# Fitting an antibody Fv to a bacterial Sel1 repeat protein

An arginine on one helix of the target, a bacterial Sel1 repeat family protein, meets both chains of the starting antibody Fv. Tyrosines and a leucine lie against it, and an aspartate pairs with its charge. The rest of the site spreads over neighbouring helical surfaces and a short loop.

Target sequence: MPHGISCALTGLWHDANGDWNTAHRVIQAGNSEEDAWVHAYLHRKEGDIDNAHYWYRRCNRQPAIESLENEWTTIAIALLEKDTDARST

Starting Fv: VH: EVQLVQSGAEVKKPGESLKISCKGSGYTFTSVYLGWVRQMPGKGLEWMGDINPETSYVYYSEKFKVQVTISADKSISTAYLQWSSLKASDTAMYYCARPGNPLILARAYWGQGTLVTVSS VL: DIVMTQTPLSLSVTPGQPASISCRSSQSLEQKDADNQLHWYLQKPGQSPQLLIYEVSNRFEGVPDRFSGSGSGTDFTLKISRVEAEDVGVYYCMQLYGDRSTFGQGTKVEIK

Co-folded model of the target and the binder:
């Protein structure tokens, strides 16, 4: 796992390349709020809504109602901005 | 130190409205959800619902979904439980509670309770 | 909705003796990739509930090691190895599954 790249970002990358199983496995290795957010998204994508809602609760977010593509983009932007802002502050 | 401080006891008549509060301090109020639990006299605990204070999204118990409104004002770190028309059966102790931390979803911090008495 | 059933509903114990409380769920609490969200609380007379055990078997900070939890799936147990006077109160199990939570009906523990 590259330093400075979270399990969450790595998971989103694998998902974007069509590899849901690897994305899921990668984020299971982490326990951050960001990992839980990607985890929720992945379960929503596969249609396991109860499990998705559990993981949204774990990351202190409401269940998403936007399209899966829009949520993916929202997560990715938030993770990239958080990494940049945290390092500068 | 994490504290949840609830509004004081209420004595009301059936049909009246009521809004009770739970103020959080010692932590970032929007970082965890906050729940409400009912305990009728001599009875057990009943989960009513949990609110995400950042978004105001509420996970309601099916039983309480149409009976109460759960809300929050994040600008003053306060959550609310409210009734539009109280019934005598709403007489109970009401607790607010929050999880221990992001990794512990169990409700580790509890308010002192608000006793609501509704008498005809 | 998941129903949590506790047995016994009442328990009278001689100080120093063990106590065991069972909690059974109406469906498995296993969630993919998550620990069982089964928790135990004690409500002492006149007090707010307090967390004892989280996620089946983890003692919350400050909880004496005479309290232990175990179980999986639908069957969970809280044990008190040696009951003390301060352990008097009502014990509740509580679950979180998906977007819902429910408590068991409670087990009153008294000193005989």

Binder residues carry the label VH or VL, numbered sequentially along each chain; unlabelled residues, such as that arginine, R57, belong to the target. Every structure, and every verdict on whether a replacement strengthens, weakens or maintains binding, comes from computation rather than measurement.

## The VH loops and the target's helix-to-loop junction

The first design combines VH Y57F with VH P102S. The tyrosine, in CDR-H2, rests on target Q62 and P63, while the proline, in CDR-H3, only grazes E33 and R58. Predicted affinity increases, and this becomes the running best. Phenylalanine keeps the same partners, suggesting that the hydroxyl is dispensable, and VH S102 makes a backbone hydrogen bond to R58. Neither replacement can be credited alone.

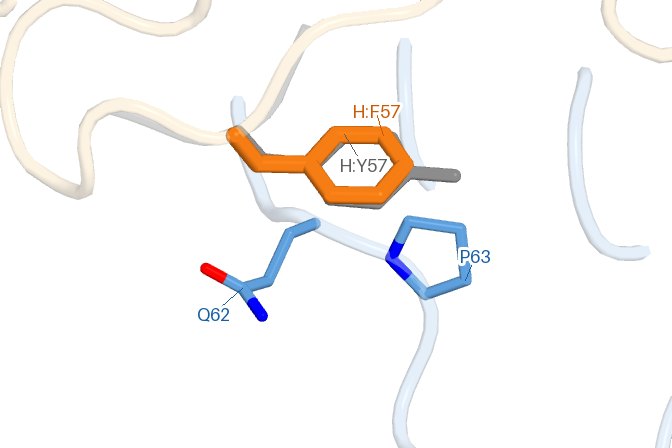
VH Y57F beside target Q62 and P63, with the old side chain gray, the new one orange and target residues blue. These views use one predicted model apiece and draw its polar contacts as dashes; the text goes by what most predictions agree on, which may be fewer bonds.

VH L105Y replaces a CDR-H3 leucine nestled against target Y54, R57 and R58. The result is a large predicted loss. Tyrosine still meets the arginines but gives up Y54, perhaps because a long, flat ring cannot settle where the branched leucine does.

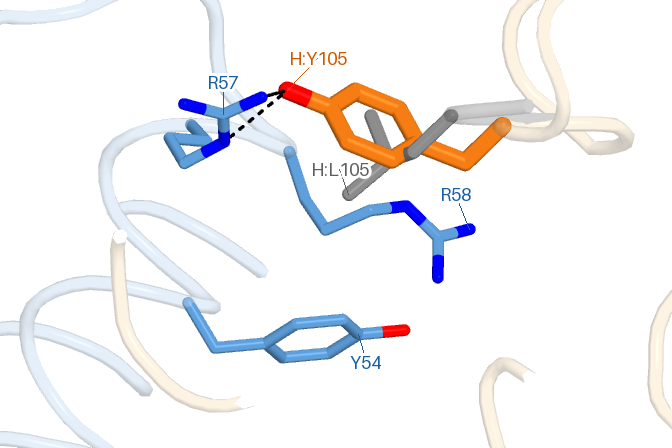
VH L105Y with target Y54, R57 and R58.

In CDR-H2, VH T55D changes a threonine that touches and hydrogen-bonds to target Q62. It is predicted to be very harmful. No reliable bound arrangement emerges, so any reason is tentative: a charged carboxylate may be a poor substitute for threonine's hydroxyl and methyl groups.

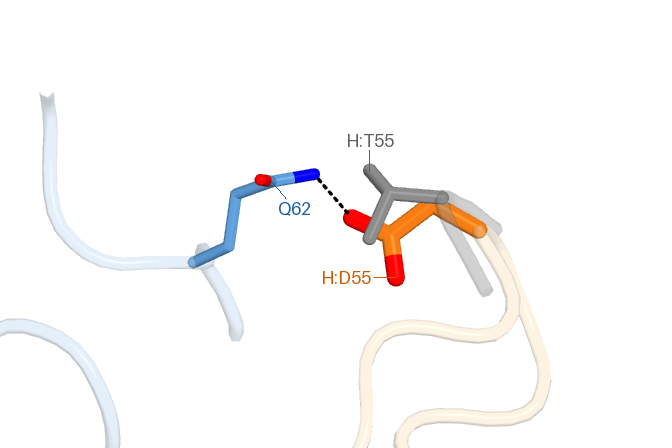
VH T55D next to target Q62.

VH Y33L removes a CDR-H1 tyrosine that lies against target N60 and hydrogen-bonds to the R61 backbone. This design is a far poorer predicted binder and cannot be placed on the target with confidence. Leucine probably lacks both the reach and the polar tip that this loop calls for.

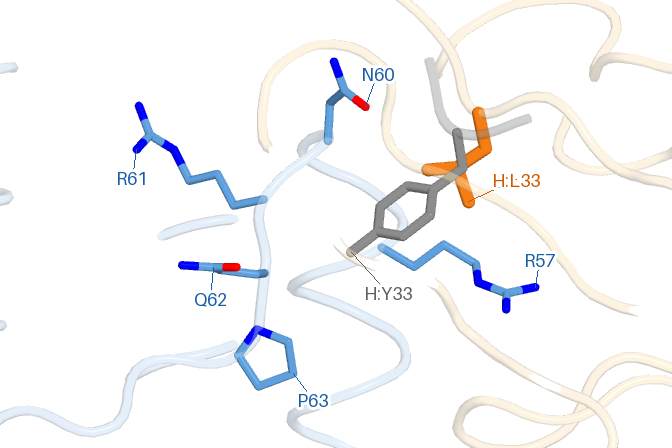
VH Y33L among target R57, N60, R61, Q62 and P63.

## The CDR3 loops and their neighbours along the helix

VH S102L comes together with VL Y97F. The serine bonds through its backbone to target R58, and the CDR-L3 tyrosine leans on target D50. The pair brings a predicted gain and is carried forward. Leucine keeps the backbone bond and adds packing against E33, R58 and N60, while phenylalanine stays on D50. Covering the carbon portions of those polar side chains may help, though this design does not separate the two replacements.

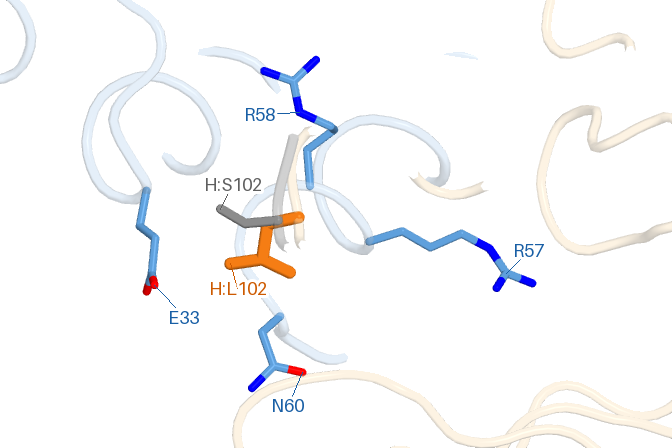
VH S102L with target E33, R57, R58 and N60.

The next design pairs VH Y59S with VL G98T. The CDR-H2 tyrosine spans target H53, R57 and P63, whereas the CDR-L3 glycine only skims the helix. The combination is inferior by the score. Serine hardly reaches R57, and threonine meets target D50 as VL F97 loses it. Either the missing ring or a disturbed CDR-L3 could be responsible.

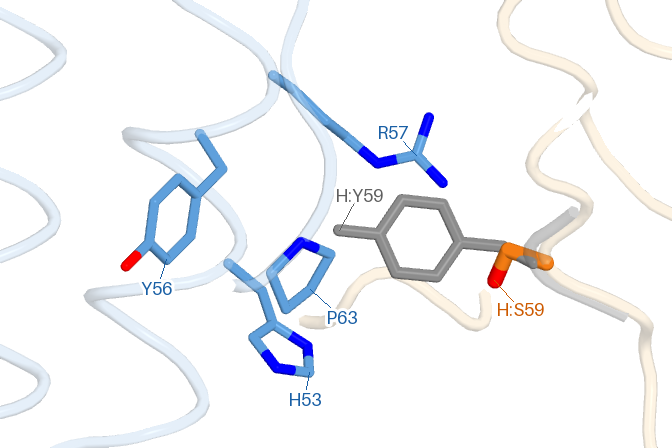
VH Y59S with target H53, Y56, R57 and P63.

VH E54N alters a CDR-H2 residue with no lasting target contact, and the accompanying VL F97Y restores the hydroxyl to the ring on target D50. Predicted affinity is essentially unchanged, so the running best stands. Asparagine also finds no steady partner, and tyrosine packs as phenylalanine does, suggesting that this hydroxyl matters little.

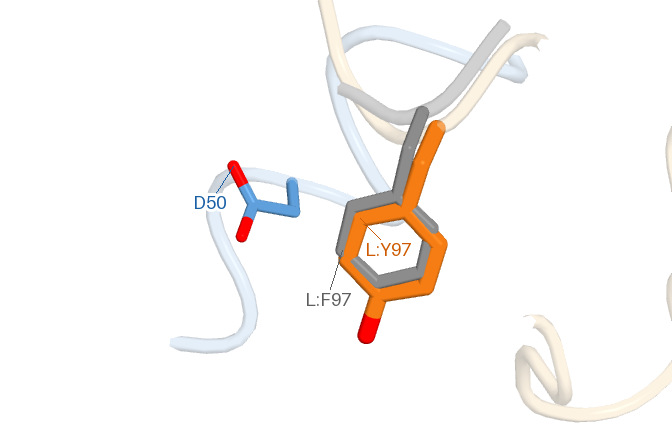
VL F97Y beside target D50.

VH L105Y appears again, now with VL A34L in CDR-L1. Both original residues touch target Y54, and the VH leucine also meets R58. Predicted affinity decreases sharply, with no trustworthy model of the complex. Crowding around Y54 is plausible, but VH L105Y already fares badly alone, so little can be concluded about VL A34L.

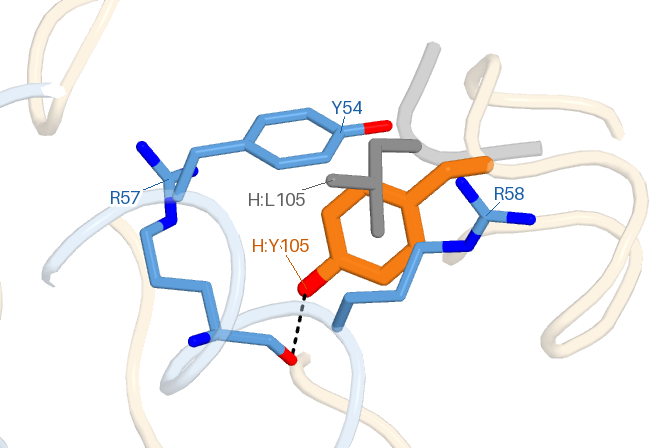
VH L105Y, from the paired design, with target Y54, R57 and R58.

VH L102Y puts a ring where leucine contacts target E33, R58 and N60. This is predicted to be harmful. The backbone bond to R58 survives and tyrosine gains a hydrogen bond to the target N31 backbone, but the packing disappears. The new bond apparently does not repay the lost fit.

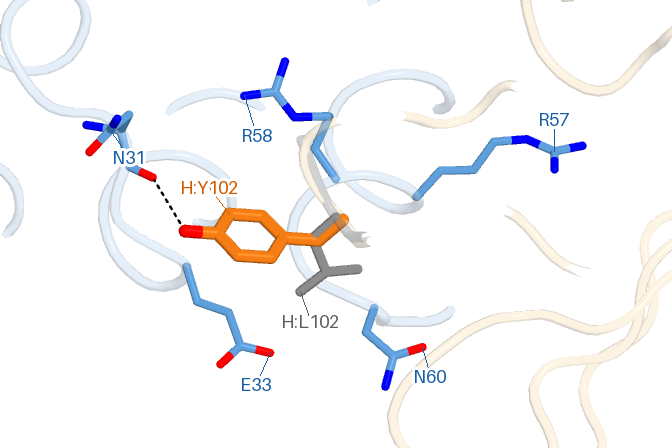
VH L102Y with target N31, E33, R57, R58 and N60.

## The flanks at target P63 and Y54

VH F57E exchanges the ring lying on target Q62 and P63 for an acid. A large predicted loss follows. Glutamate retains Q62 but loses P63. Aromatic faces stack well on proline, which probably explains why a flexible, charged side chain serves poorly here.

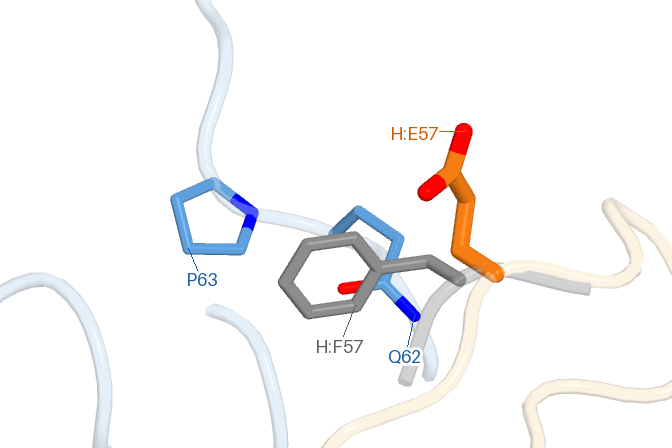
VH F57E beside target Q62 and P63.

VL Q31Y and VL L96I change a CDR-L1 glutamine that brushes target N51 and Y54 and a CDR-L3 leucine that sits against R57. Together they make a poorer predicted binder. Tyrosine packs more fully on N51 and Y54, but isoleucine scarcely contacts R57, and the positive VH R107 now lies near that arginine. Less favourable surroundings for R57 may outweigh the added packing.

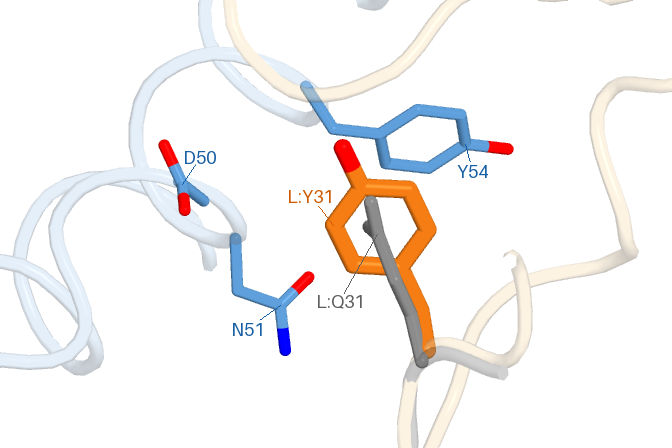
VL Q31Y with target D50, N51 and Y54.

VH V32I enlarges a CDR-H1 valine at the fringe of target N60. It is predicted to be harmless but offers no advantage, and is not kept. Isoleucine remains just as peripheral, so its extra carbon presumably has little to do.

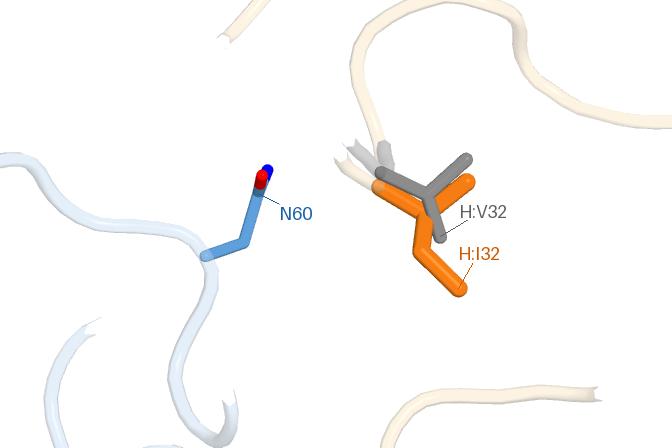
VH V32I near target N60.

VH F57L and VL F97S remove the rings resting on target Q62 and P63 and on target D50, respectively. The design is far inferior by the score, and its position on the target is uncertain. Losing the ring over P63 would fit the glutamate result, although the serine may contribute too.

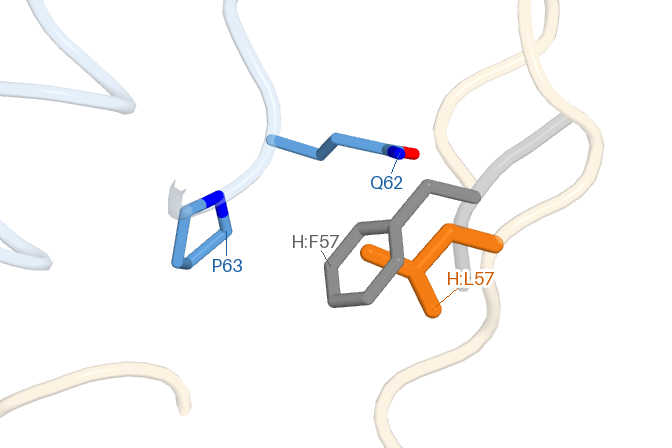
VH F57L beside target Q62 and P63.

## CDR-L1 and the surroundings of target N60

VL N36T replaces a CDR-L1 asparagine that has no consistent contact with the target. It is predicted to be helpful and joins the running best. Threonine makes no steady contact either. Elsewhere, VH Y33 settles against R57 and VH Y59 hydrogen-bonds to H53, so the effect may be indirect; local contacts do not explain it.

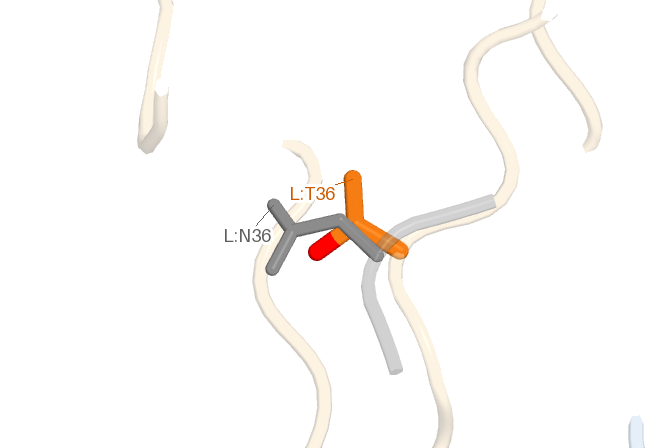
VL N36T, with no target residue close enough to be drawn.

VH N52H is combined with VL D35L. The CDR-H2 asparagine hydrogen-bonds to the target N60 backbone, and the CDR-L1 aspartate lightly touches Y54. Predicted affinity increases, and both replacements are kept. Histidine preserves the backbone bond, adds one to the N60 side chain and packs against N60 and R61, while leucine stays marginal to Y54. The fuller contact with the loop is a plausible reason, but removing the VL charge could also matter.

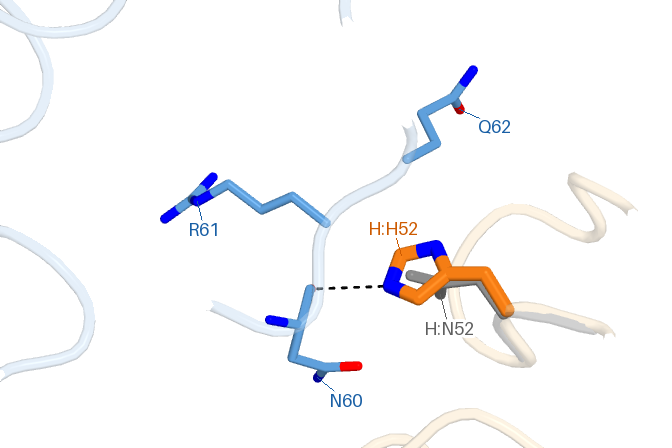
VH N52H with target N60, R61 and Q62.

VH S31T adds a methyl group to a CDR-H1 serine whose backbone bonds to target N60. Predicted binding holds level, and serine stays. Threonine makes the same bond, as expected for a contact that does not use the side chain.

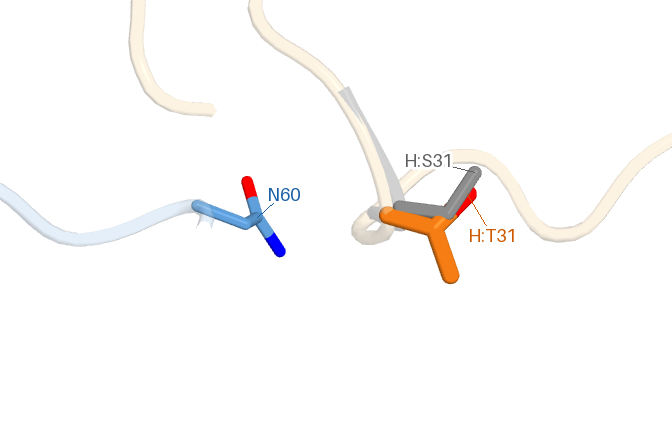
VH S31T beside target N60.

VH H52Y replaces the histidine that packs against target N60 and R61 and bonds to both the backbone and side chain of N60. The outcome is a predicted loss. Tyrosine extends to Q62 but forfeits the side-chain bond. VH T30 and VH L102 also lose their hold on N60, and VL K32 its salt bridge to E46, suggesting that the larger ring nudges the interface out of register.

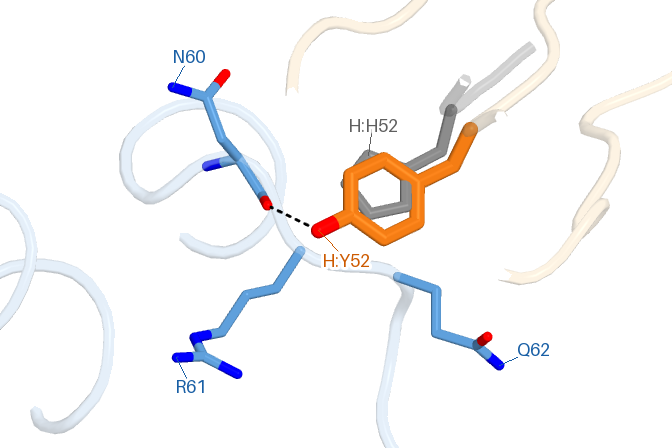
VH H52Y with target N60, R61 and Q62.

VL A34Y and VL F97K change the alanine on target Y54 and the phenylalanine on target D50. By the score, the design is about even with the running best, and it is not adopted. Tyrosine reaches N51 as well as Y54, while lysine largely leaves D50. Both positions may be tolerant, or their effects may cancel.

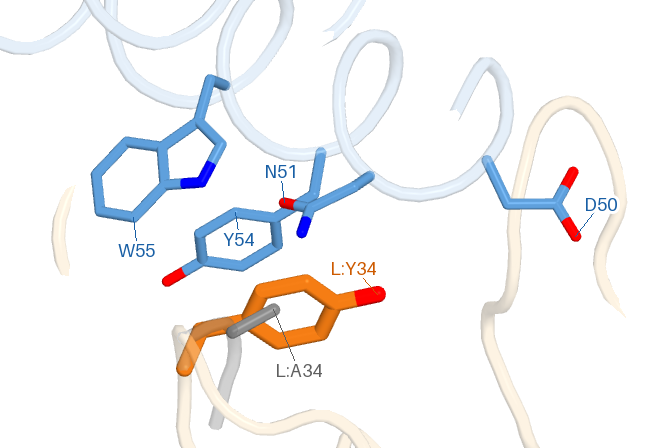
VL A34Y with target D50, N51, Y54 and W55.

## The whole interface

The best design overall carries VH N52H, VH Y57F and VH P102L with VL D35L, VL N36T and VL Y97F. It is a far better predicted binder than the start, and its interface is modelled with confidence.

Its sequence: VH: EVQLVQSGAEVKKPGESLKISCKGSGYTFTSVYLGWVRQMPGKGLEWMGDIHPETSFVYYSEKFKVQVTISADKSISTAYLQWSSLKASDTAMYYCARPGNLLILARAYWGQGTLVTVSS VL: DIVMTQTPLSLSVTPGQPASISCRSSQSLEQKDALTQLHWYLQKPGQSPQLLIYEVSNRFEGVPDRFSGSGSGTDFTLKISRVEAEDVGVYYCMQLFGDRSTFGQGTKVEIK

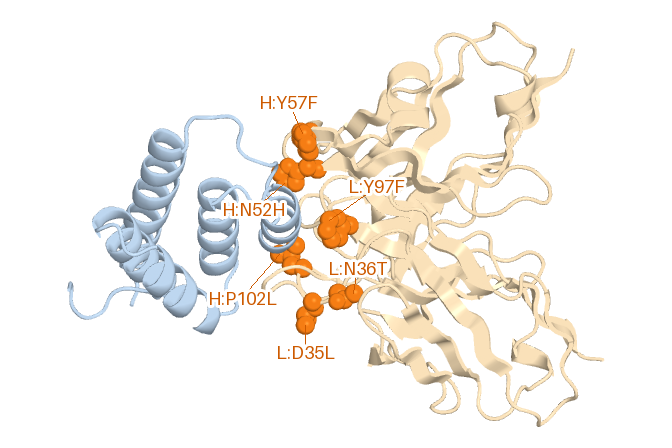
The final complex, with the target pale blue, the binder pale orange and side chains that differ from the start as orange spheres.

Along the target loop from N60 to P63, the predictions favor close packing combined with well-placed hydrogen bonds: tyrosine at VH 33, histidine at VH 52, threonine at VH 55 and an aromatic ring at VH 57. Around target R58, they favor leucine over tyrosine at both VH 102 and VH 105. Target R57 is held by the VH D50 salt bridge, with VH Y59 and VL L96 alongside. VL K32 pairs with target E46, and VL D33 hydrogen-bonds to H24, Q28, H39 and H43, although none of these charged binder residues is tested by replacement.

The predictions argue against acids at VH 55 or VH 57, leucine at VH 33 and a bulkier ring at VH 52. Paired replacements also caution against shrinking VH Y59 or reshaping VL L96. Conservative changes appear to be tolerated at VH 31, VH 32 and VL 97.